Substitutions in a minibinder against MsrA

The surface this binder covers on bacterial peptide methionine sulfoxide reductase, MsrA, combines helices bearing aromatic and charged side chains with a loop containing proline and glycines. The binder is a 77-residue miniprotein. All structures and binding outcomes here come from computer prediction, and none has been measured.

Target sequence: MKEIYLAGGCFWGLEKYLSGIPGVLETQAGYANGRSLNPTYEEVCHENTGHAETVRVRYDPERLSLKRLLELYFMAIDPTSMNRQGGDRGSQYRTGIYATDPKDLEEARRFIEQRGPEFQRPIAVEVLPLKNYAPAEAYHQKYLDKNPGGYCHISPDKFRLAREG

Starting binder sequence: QRFRFTAEERELLREFRRLLAERGIRYSPERLARDANFRVHVALQDPEFRASISEATLERLRRLHERQNRRFAARFQ

Predicted starting complex, target first:
Amino acid sequence: MKEIYLAGGCFWGLEKYLSGIPGVLETQAGYANGRSLNPTYEEVCHENTGHAETVRVRYDPERLSLKRLLELYFMAIDPTSMNRQGGDRGSQYRTGIYATDPKDLEEARRFIEQRGPEFQRPIAVEVLPLKNYAPAEAYHQKYLDKNPGGYCHISPDKFRLAREG
Amino acid sequence: QRFRFTAEERELLREFRRLLAERGIRYSPERLARDANFRVHVALQDPEFRASISEATLERLRRLHERQNRRFAARFQ
Repeated sequence: MKEIYLAGGCFWGLEKYLSGIPGVLETQAGYANGRSLNPTYEEVCHENTGHAETVRVRYDPERLSLKRLLELYFMAIDPTSMNRQGGDRGSQYRTGIYATDPKDLEEARRFIEQRGPEFQRPIAVEVLPLKNYAPAEAYHQKYLDKNPGGYCHISPDKFRLAREG
Repeated sequence: QRFRFTAEERELLREFRRLLAERGIRYSPERLARDANFRVHVALQDPEFRASISEATLERLRRLHERQNRRFAARFQ
């Protein structure tokens, strides 16, 4: 089992999208790479803590490669948008790939370099070591499973892409 | 695509809002404060709220939450 942390806007929609990918075993919504260790949702939104809304993804590398996971992740986000996804603006909605394994960071950087020519603007997805991570409050976990009519920044059409792998 | 509540559901939601206010129950995140279906879900898990209302009202709220979730069950298929 491998683990990677993906930031790409509101974690409600991103968690729902990623959890539908064959080979993804577990997801958890949380806060990554900020200036404090255990922020609340309210602090992240209002106190400039520097955290990104992030999904921890645990996956089976025999069923899903990191490259394929990142391809599907790029289909769900705008990889050239700075601090904004959909209707949400703020540094907590920035895009990022965070990992503890240096080999995964290297693979992610290569992935982004290879994709650069596909876009008319520079790719804004950061690739950084995971410096801190805290799970979000229980009411955020699996939010769109619990509330399928809730806010989602990802187009419903994209979820078929995730499901098909 | 946003769901819409029936007239009966809106009346139940008005009563629900009144019950929350009487008990001083608030939700901090602004989006959660405006998401009526999620507010019902959270409140139904709160032991103080559940103890303070009738079983009939609890059941009406459970049905409201279930109906809205079924209404959107195919959204992500």

Each step ranks one substitution against the reference, the best design so far. We begin with the starting binder, which cannot be placed on the target with confidence.

In step 1, arginine in place of Phe72, in the binder's fourth helix, seems to diminish predicted affinity. A positive charge replaces an aromatic ring, but neither version docks reliably, so contacts cannot explain the result.

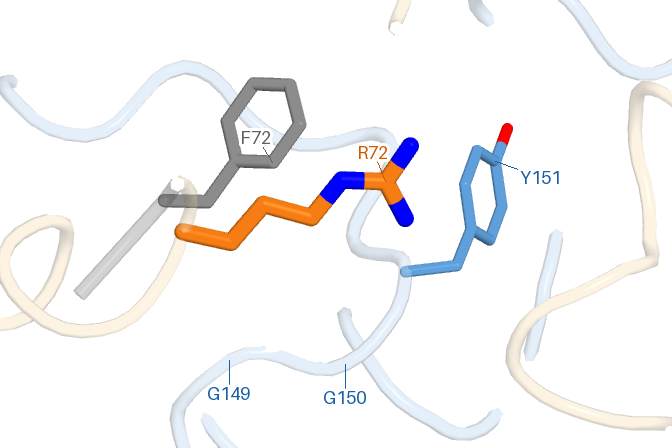
Arginine (orange) in place of Phe72 (gray), superposed, with target Gly149, Gly150 and Tyr151 in blue. Only one of the repeated predictions is pictured each time, with dashes for its possible hydrogen bonds; some don't hold up in repeat predictions, and the text doesn't count them.

Step 2 puts glutamine in place of Pro29, in the second helix. In silico, this should lower affinity for the target. Proline restricts the backbone, which may help here, though both poses are too uncertain to tell.

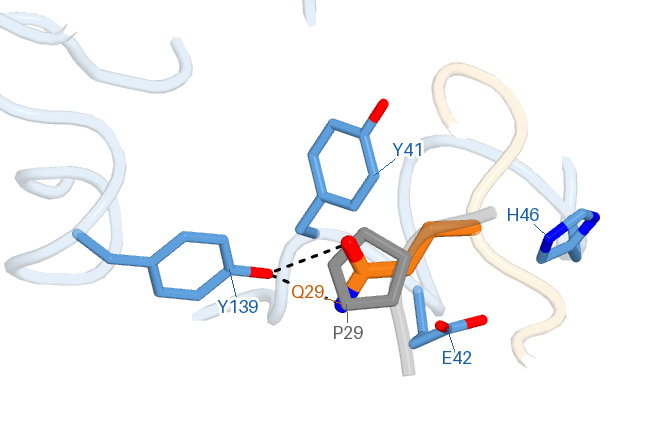
Glutamine in place of Pro29, with target Tyr41, Glu42, His46 and Tyr139.

Following step 3, leucine in place of Asn69 in the fourth helix, the target is expected to be bound worse than by the reference. Leucine lacks the amide's hydrogen-bonding ability, but there are no dependable contacts to compare.

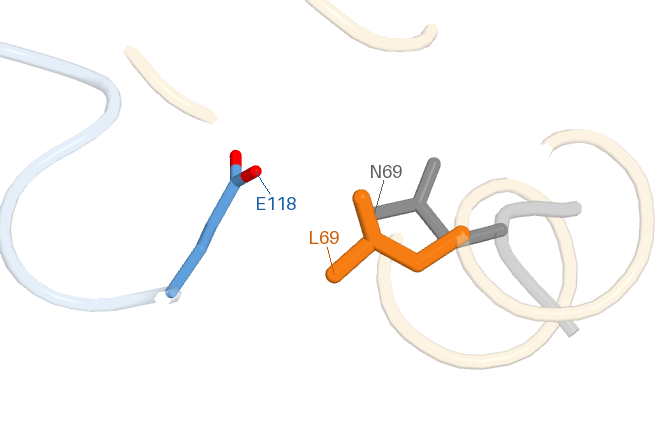
Leucine in place of Asn69, superposed, with target Glu118.

In step 4, glycine in place of Arg75 yields a looser predicted binder. Glycine tends to destabilize helices and may do so to the fourth; the pose remains unresolved.

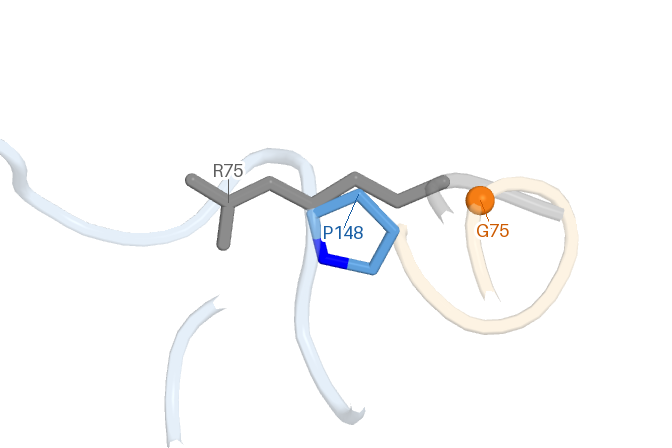
Glycine in place of Arg75, superposed, with target Pro148.

As for step 5, isoleucine in place of Phe72, the modelled binder ends up binding worse. Again no placement is trustworthy, although hydrophobic character alone appears insufficient to replace the ring.

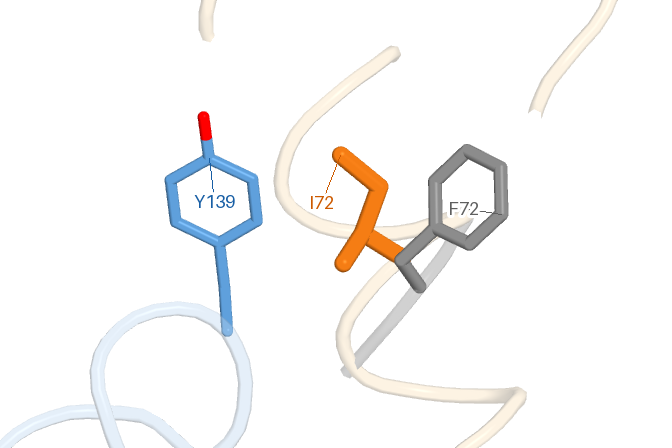
Isoleucine in place of Phe72, superposed, with target Tyr139.

In step 6, serine in place of Asp35 seems to diminish computed affinity. The second helix loses a negative charge, but without a settled pose the cause stays open.

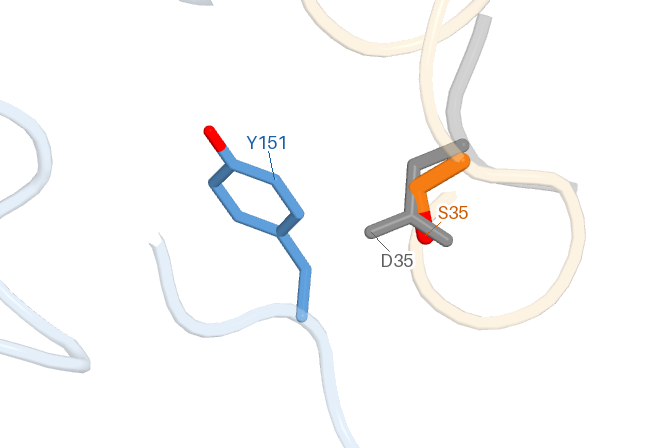
Serine in place of Asp35, superposed, with target Tyr151.

Step 7 puts tyrosine in place of His41, in the second helix. In silico, this should raise affinity greatly. The binder now has a defined position, with the new ring against target Tyr139, Tyr143 and Asn147. The larger, more hydrophobic ring plausibly suits this aromatic patch better than histidine does. This variant becomes the reference.

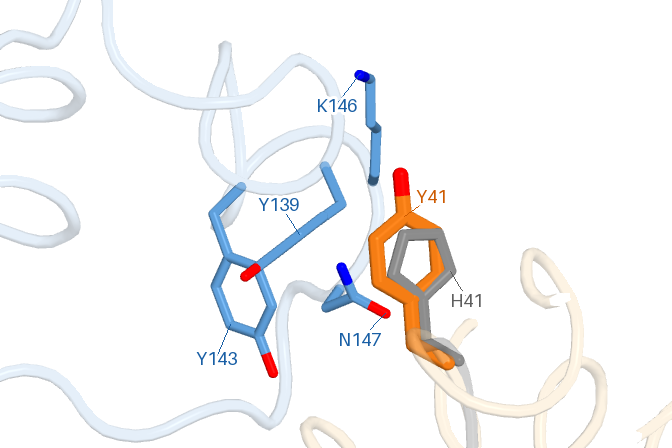
Tyrosine in place of His41, superposed, with target Tyr139, Tyr143, Lys146 and Asn147.

Following step 8, glutamine in place of Phe76, the target is predicted to be bound far worse than by the reference. From the binder's terminal loop, Phe76 rests against target Lys16, Leu144, Pro148, Cys152 and Phe159, while its backbone hydrogen-bonds to Arg163. With glutamine the pose becomes uncertain, probably because an amide is a poor partner for this largely nonpolar patch.

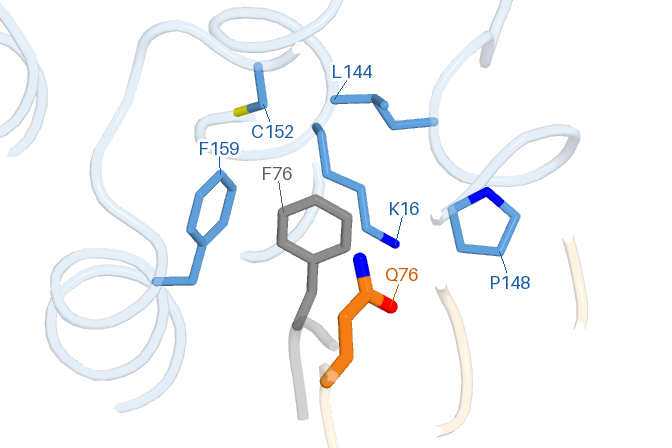
Glutamine in place of Phe76, superposed, with target Lys16, Leu144, Pro148, Cys152 and Phe159.

In step 9, leucine in place of Val40 yields a tighter predicted binder. Neither residue touches the target consistently, so the effect is presumably indirect, perhaps through leucine's stronger helix preference steadying the second helix. Elsewhere, binder Leu32 gains contact with target Trp12, and binder Asn37 hydrogen-bonds to the target's Gly149 backbone. Binder Arg31 trades its Trp12 contact and Glu53 salt bridge for a hydrogen bond to target Tyr93, and binder Arg34 loses its salt bridge to target Asp88. Leu40 is carried forward.

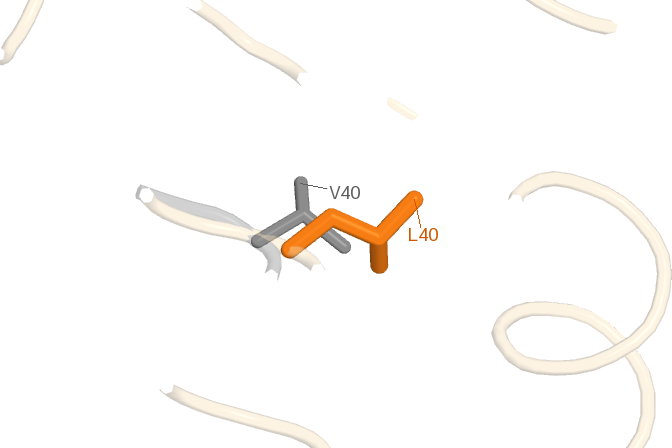
Leucine in place of Val40, with no target residue near enough to draw.

As for step 10, isoleucine in place of Phe76, the modelled binder ends up binding far worse. The ring's contacts around target Leu144 and Phe159 give way to an unreliable pose. Since both glutamine and isoleucine fall short, this patch likely needs the size and flat shape of the ring.

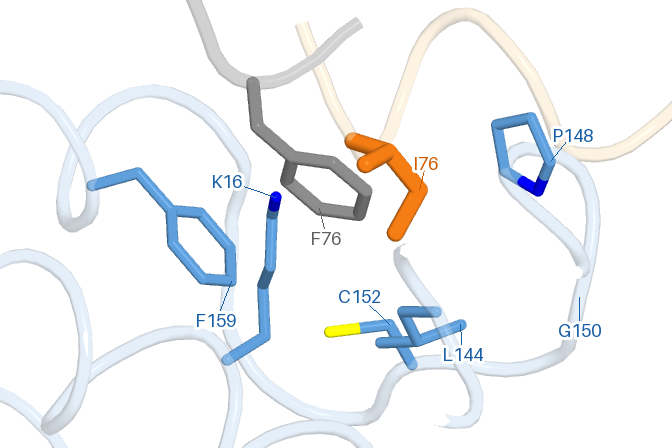
Isoleucine in place of Phe76, with target Lys16, Leu144, Pro148, Cys152 and Phe159.

In step 11, histidine in place of the binder's Tyr41 seems to diminish predicted affinity sharply. Tyrosine lies against target Tyr139, Tyr143, Lys146 and Asn147 and hydrogen-bonds to Lys146. With histidine the binder no longer docks convincingly, suggesting that Leu40 cannot compensate for losing the tyrosine.

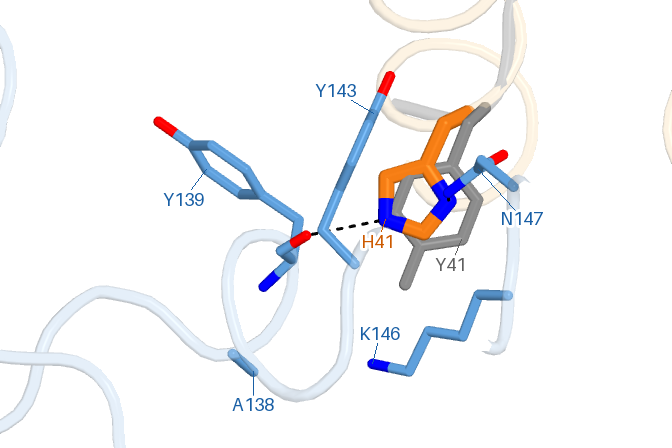
Histidine in place of binder Tyr41, with target Tyr139, Tyr143, Lys146 and Asn147.

Step 12 puts isoleucine in place of Leu32, in the second helix. In silico, this should not appreciably alter affinity. Leucine touches Trp12 and Tyr41 of the target, whereas isoleucine reaches only the tyrosine, so this particular contact with Trp12 looks dispensable. The reference keeps leucine.

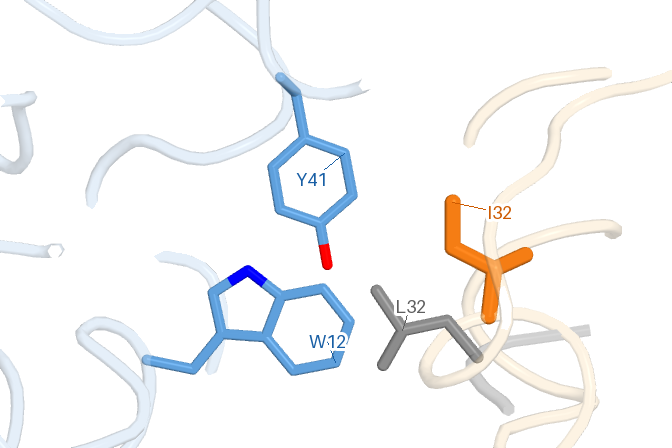
Isoleucine in place of Leu32, with target Trp12 and Tyr41.

Following step 13, glutamate in place of Arg75, the target is expected to be bound much worse than by the reference. Arginine hydrogen-bonds to the target's loop backbone at Pro148 and Gly150. Glutamate reverses the charge and cannot donate hydrogen bonds to backbone carbonyls, which may be why the placement becomes doubtful.

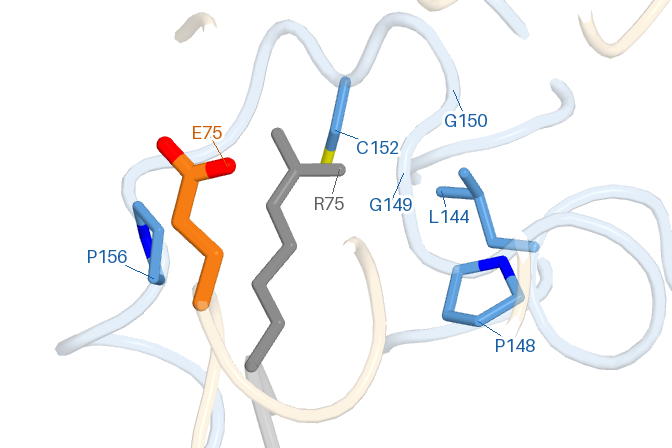
Glutamate in place of Arg75, superposed, with target Pro148, Gly149, Gly150 and Cys152.

In step 14, methionine in place of Arg75 yields a far looser predicted binder, also without a dependable pose. Methionine is long and neutral, so the negative charge alone is unlikely to explain step 13. Like glutamate and glycine, it lacks the side-chain donors that arginine offers the target's loop.

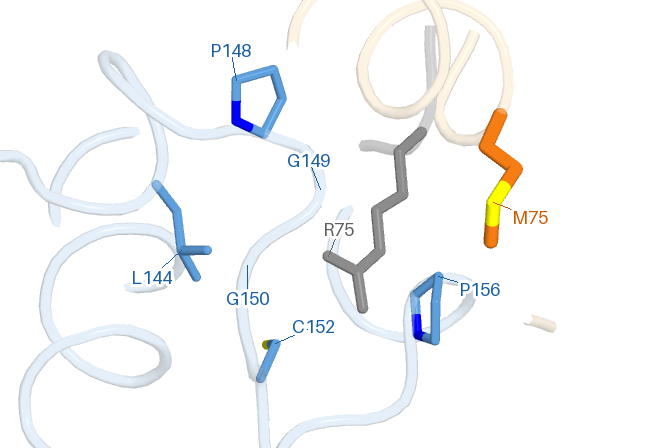
Methionine in place of Arg75, superposed, with target Pro148, Gly149, Gly150 and Cys152.

As for step 15, glutamine in place of Asn69, the modelled binder ends up binding much worse. Both residues hydrogen-bond to the backbone of target Lys146 and touch Pro148, so the contacts do not explain the drop. Together with the leucine result, it suggests that both length and polarity matter here.

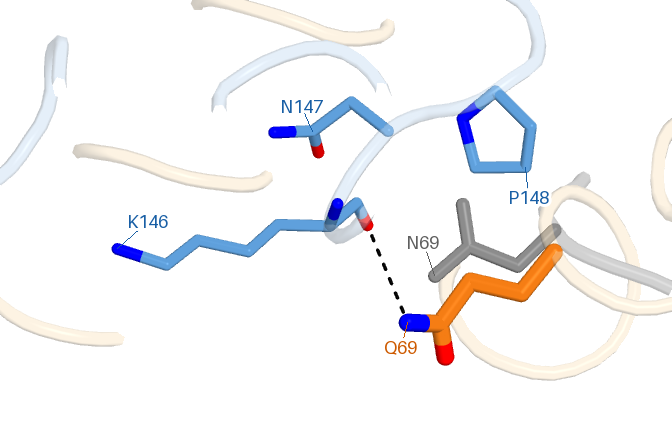
Glutamine in place of Asn69, with target Lys146, Asn147 and Pro148.

In step 16, glutamine in place of the binder's Tyr41 seems to diminish computed affinity greatly. Glutamine still touches target Tyr143 and Asn147, and it hydrogen-bonds to Asn147 and the Tyr139 backbone. However, the packing against Tyr139 and the contacts with Lys146 disappear, as does the bond from binder Arg31 to target Tyr93. New hydrogen bonds apparently cannot replace a broad aromatic face.

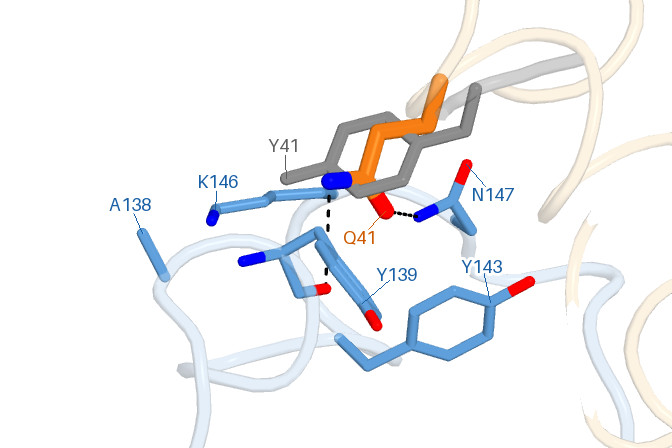
Glutamine in place of binder Tyr41, with target Tyr139, Tyr143, Lys146 and Asn147.

Step 17 puts isoleucine in place of Tyr27, in a binder loop. In silico, this should raise affinity substantially. Tyrosine only grazes target Tyr139, and isoleucine makes no lasting target contact. Elsewhere, binder Arg34 regains its salt bridge to target Asp88 and leans on Tyr151, and binder Asn37 hydrogen-bonds to target Tyr143. Binder Pro29 leaves target Tyr41 and Cys45, and binder Arg31 loses a salt bridge to Asp88. The gain may reflect a reseating of the second helix. Ile27 joins the reference.

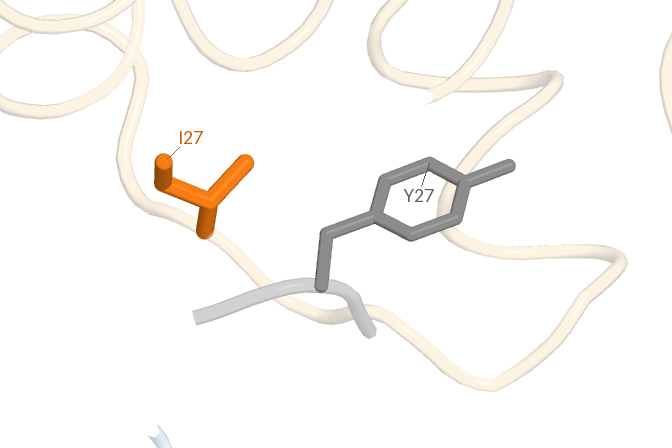
Isoleucine in place of Tyr27, superposed, with no target residue near enough to draw.

Following step 18, isoleucine in place of Phe38, the target is predicted to be bound far worse than by the reference. From the second helix, Phe38 nestles among target Trp12, Tyr41, Tyr139, His140 and Tyr143, and its backbone hydrogen-bonds to Tyr143. Isoleucine loses Tyr139 and Tyr143, and binder Arg34 loses target Tyr151. The smaller, branched side chain probably underfills this aromatic pocket.

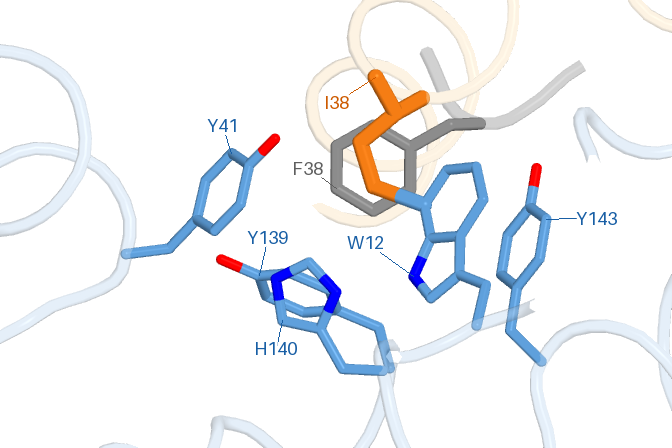
Isoleucine in place of Phe38, with target Trp12, Tyr41, Tyr139, His140 and Tyr143.

The best design of the series is that of step 17, carrying Ile27, Leu40 and Tyr41. It is predicted to bind far better than the starting binder, with a confidently modelled interface.

Final binder sequence: QRFRFTAEERELLREFRRLLAERGIRISPERLARDANFRLYVALQDPEFRASISEATLERLRRLHERQNRRFAARFQ

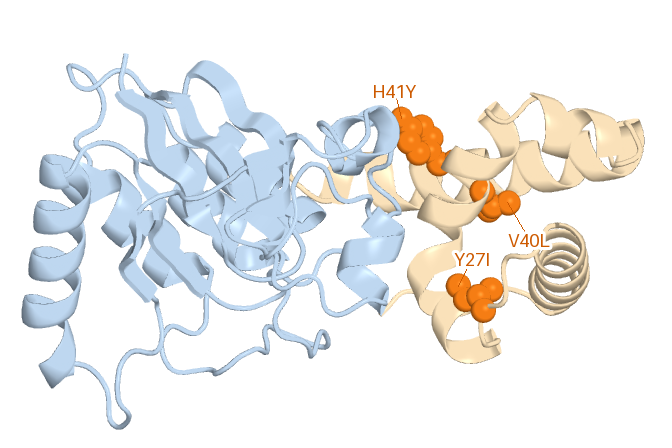
The whole final complex, with the target pale blue, the binder pale orange and the side chains that differ from the start as orange spheres.

Against this target, the predictions favor large aromatic side chains on the binder: Phe38 in the pocket beside target Trp12, Tyr41 against target Tyr139 and Tyr143, and Phe76 on the patch around target Leu144 and Phe159. Along the target's loop from Asn147 to Gly150, they favor partners for the backbone, namely the short amide of Asn69 and the long donor Arg75. Binder Asn37, His65 and Phe72 also meet this loop, while binder Arg34 and Arg39 form salt bridges to target Asp88 and Glu42, although neither arginine is varied here.

At binder positions 27 and 40, the predictions prefer isoleucine and leucine, which appear to act indirectly, and position 32 accepts either. They disfavor smaller or more polar replacements for the aromatic anchors, arginine or isoleucine at position 72, removing the donors at position 75, and a longer or nonpolar side chain at position 69.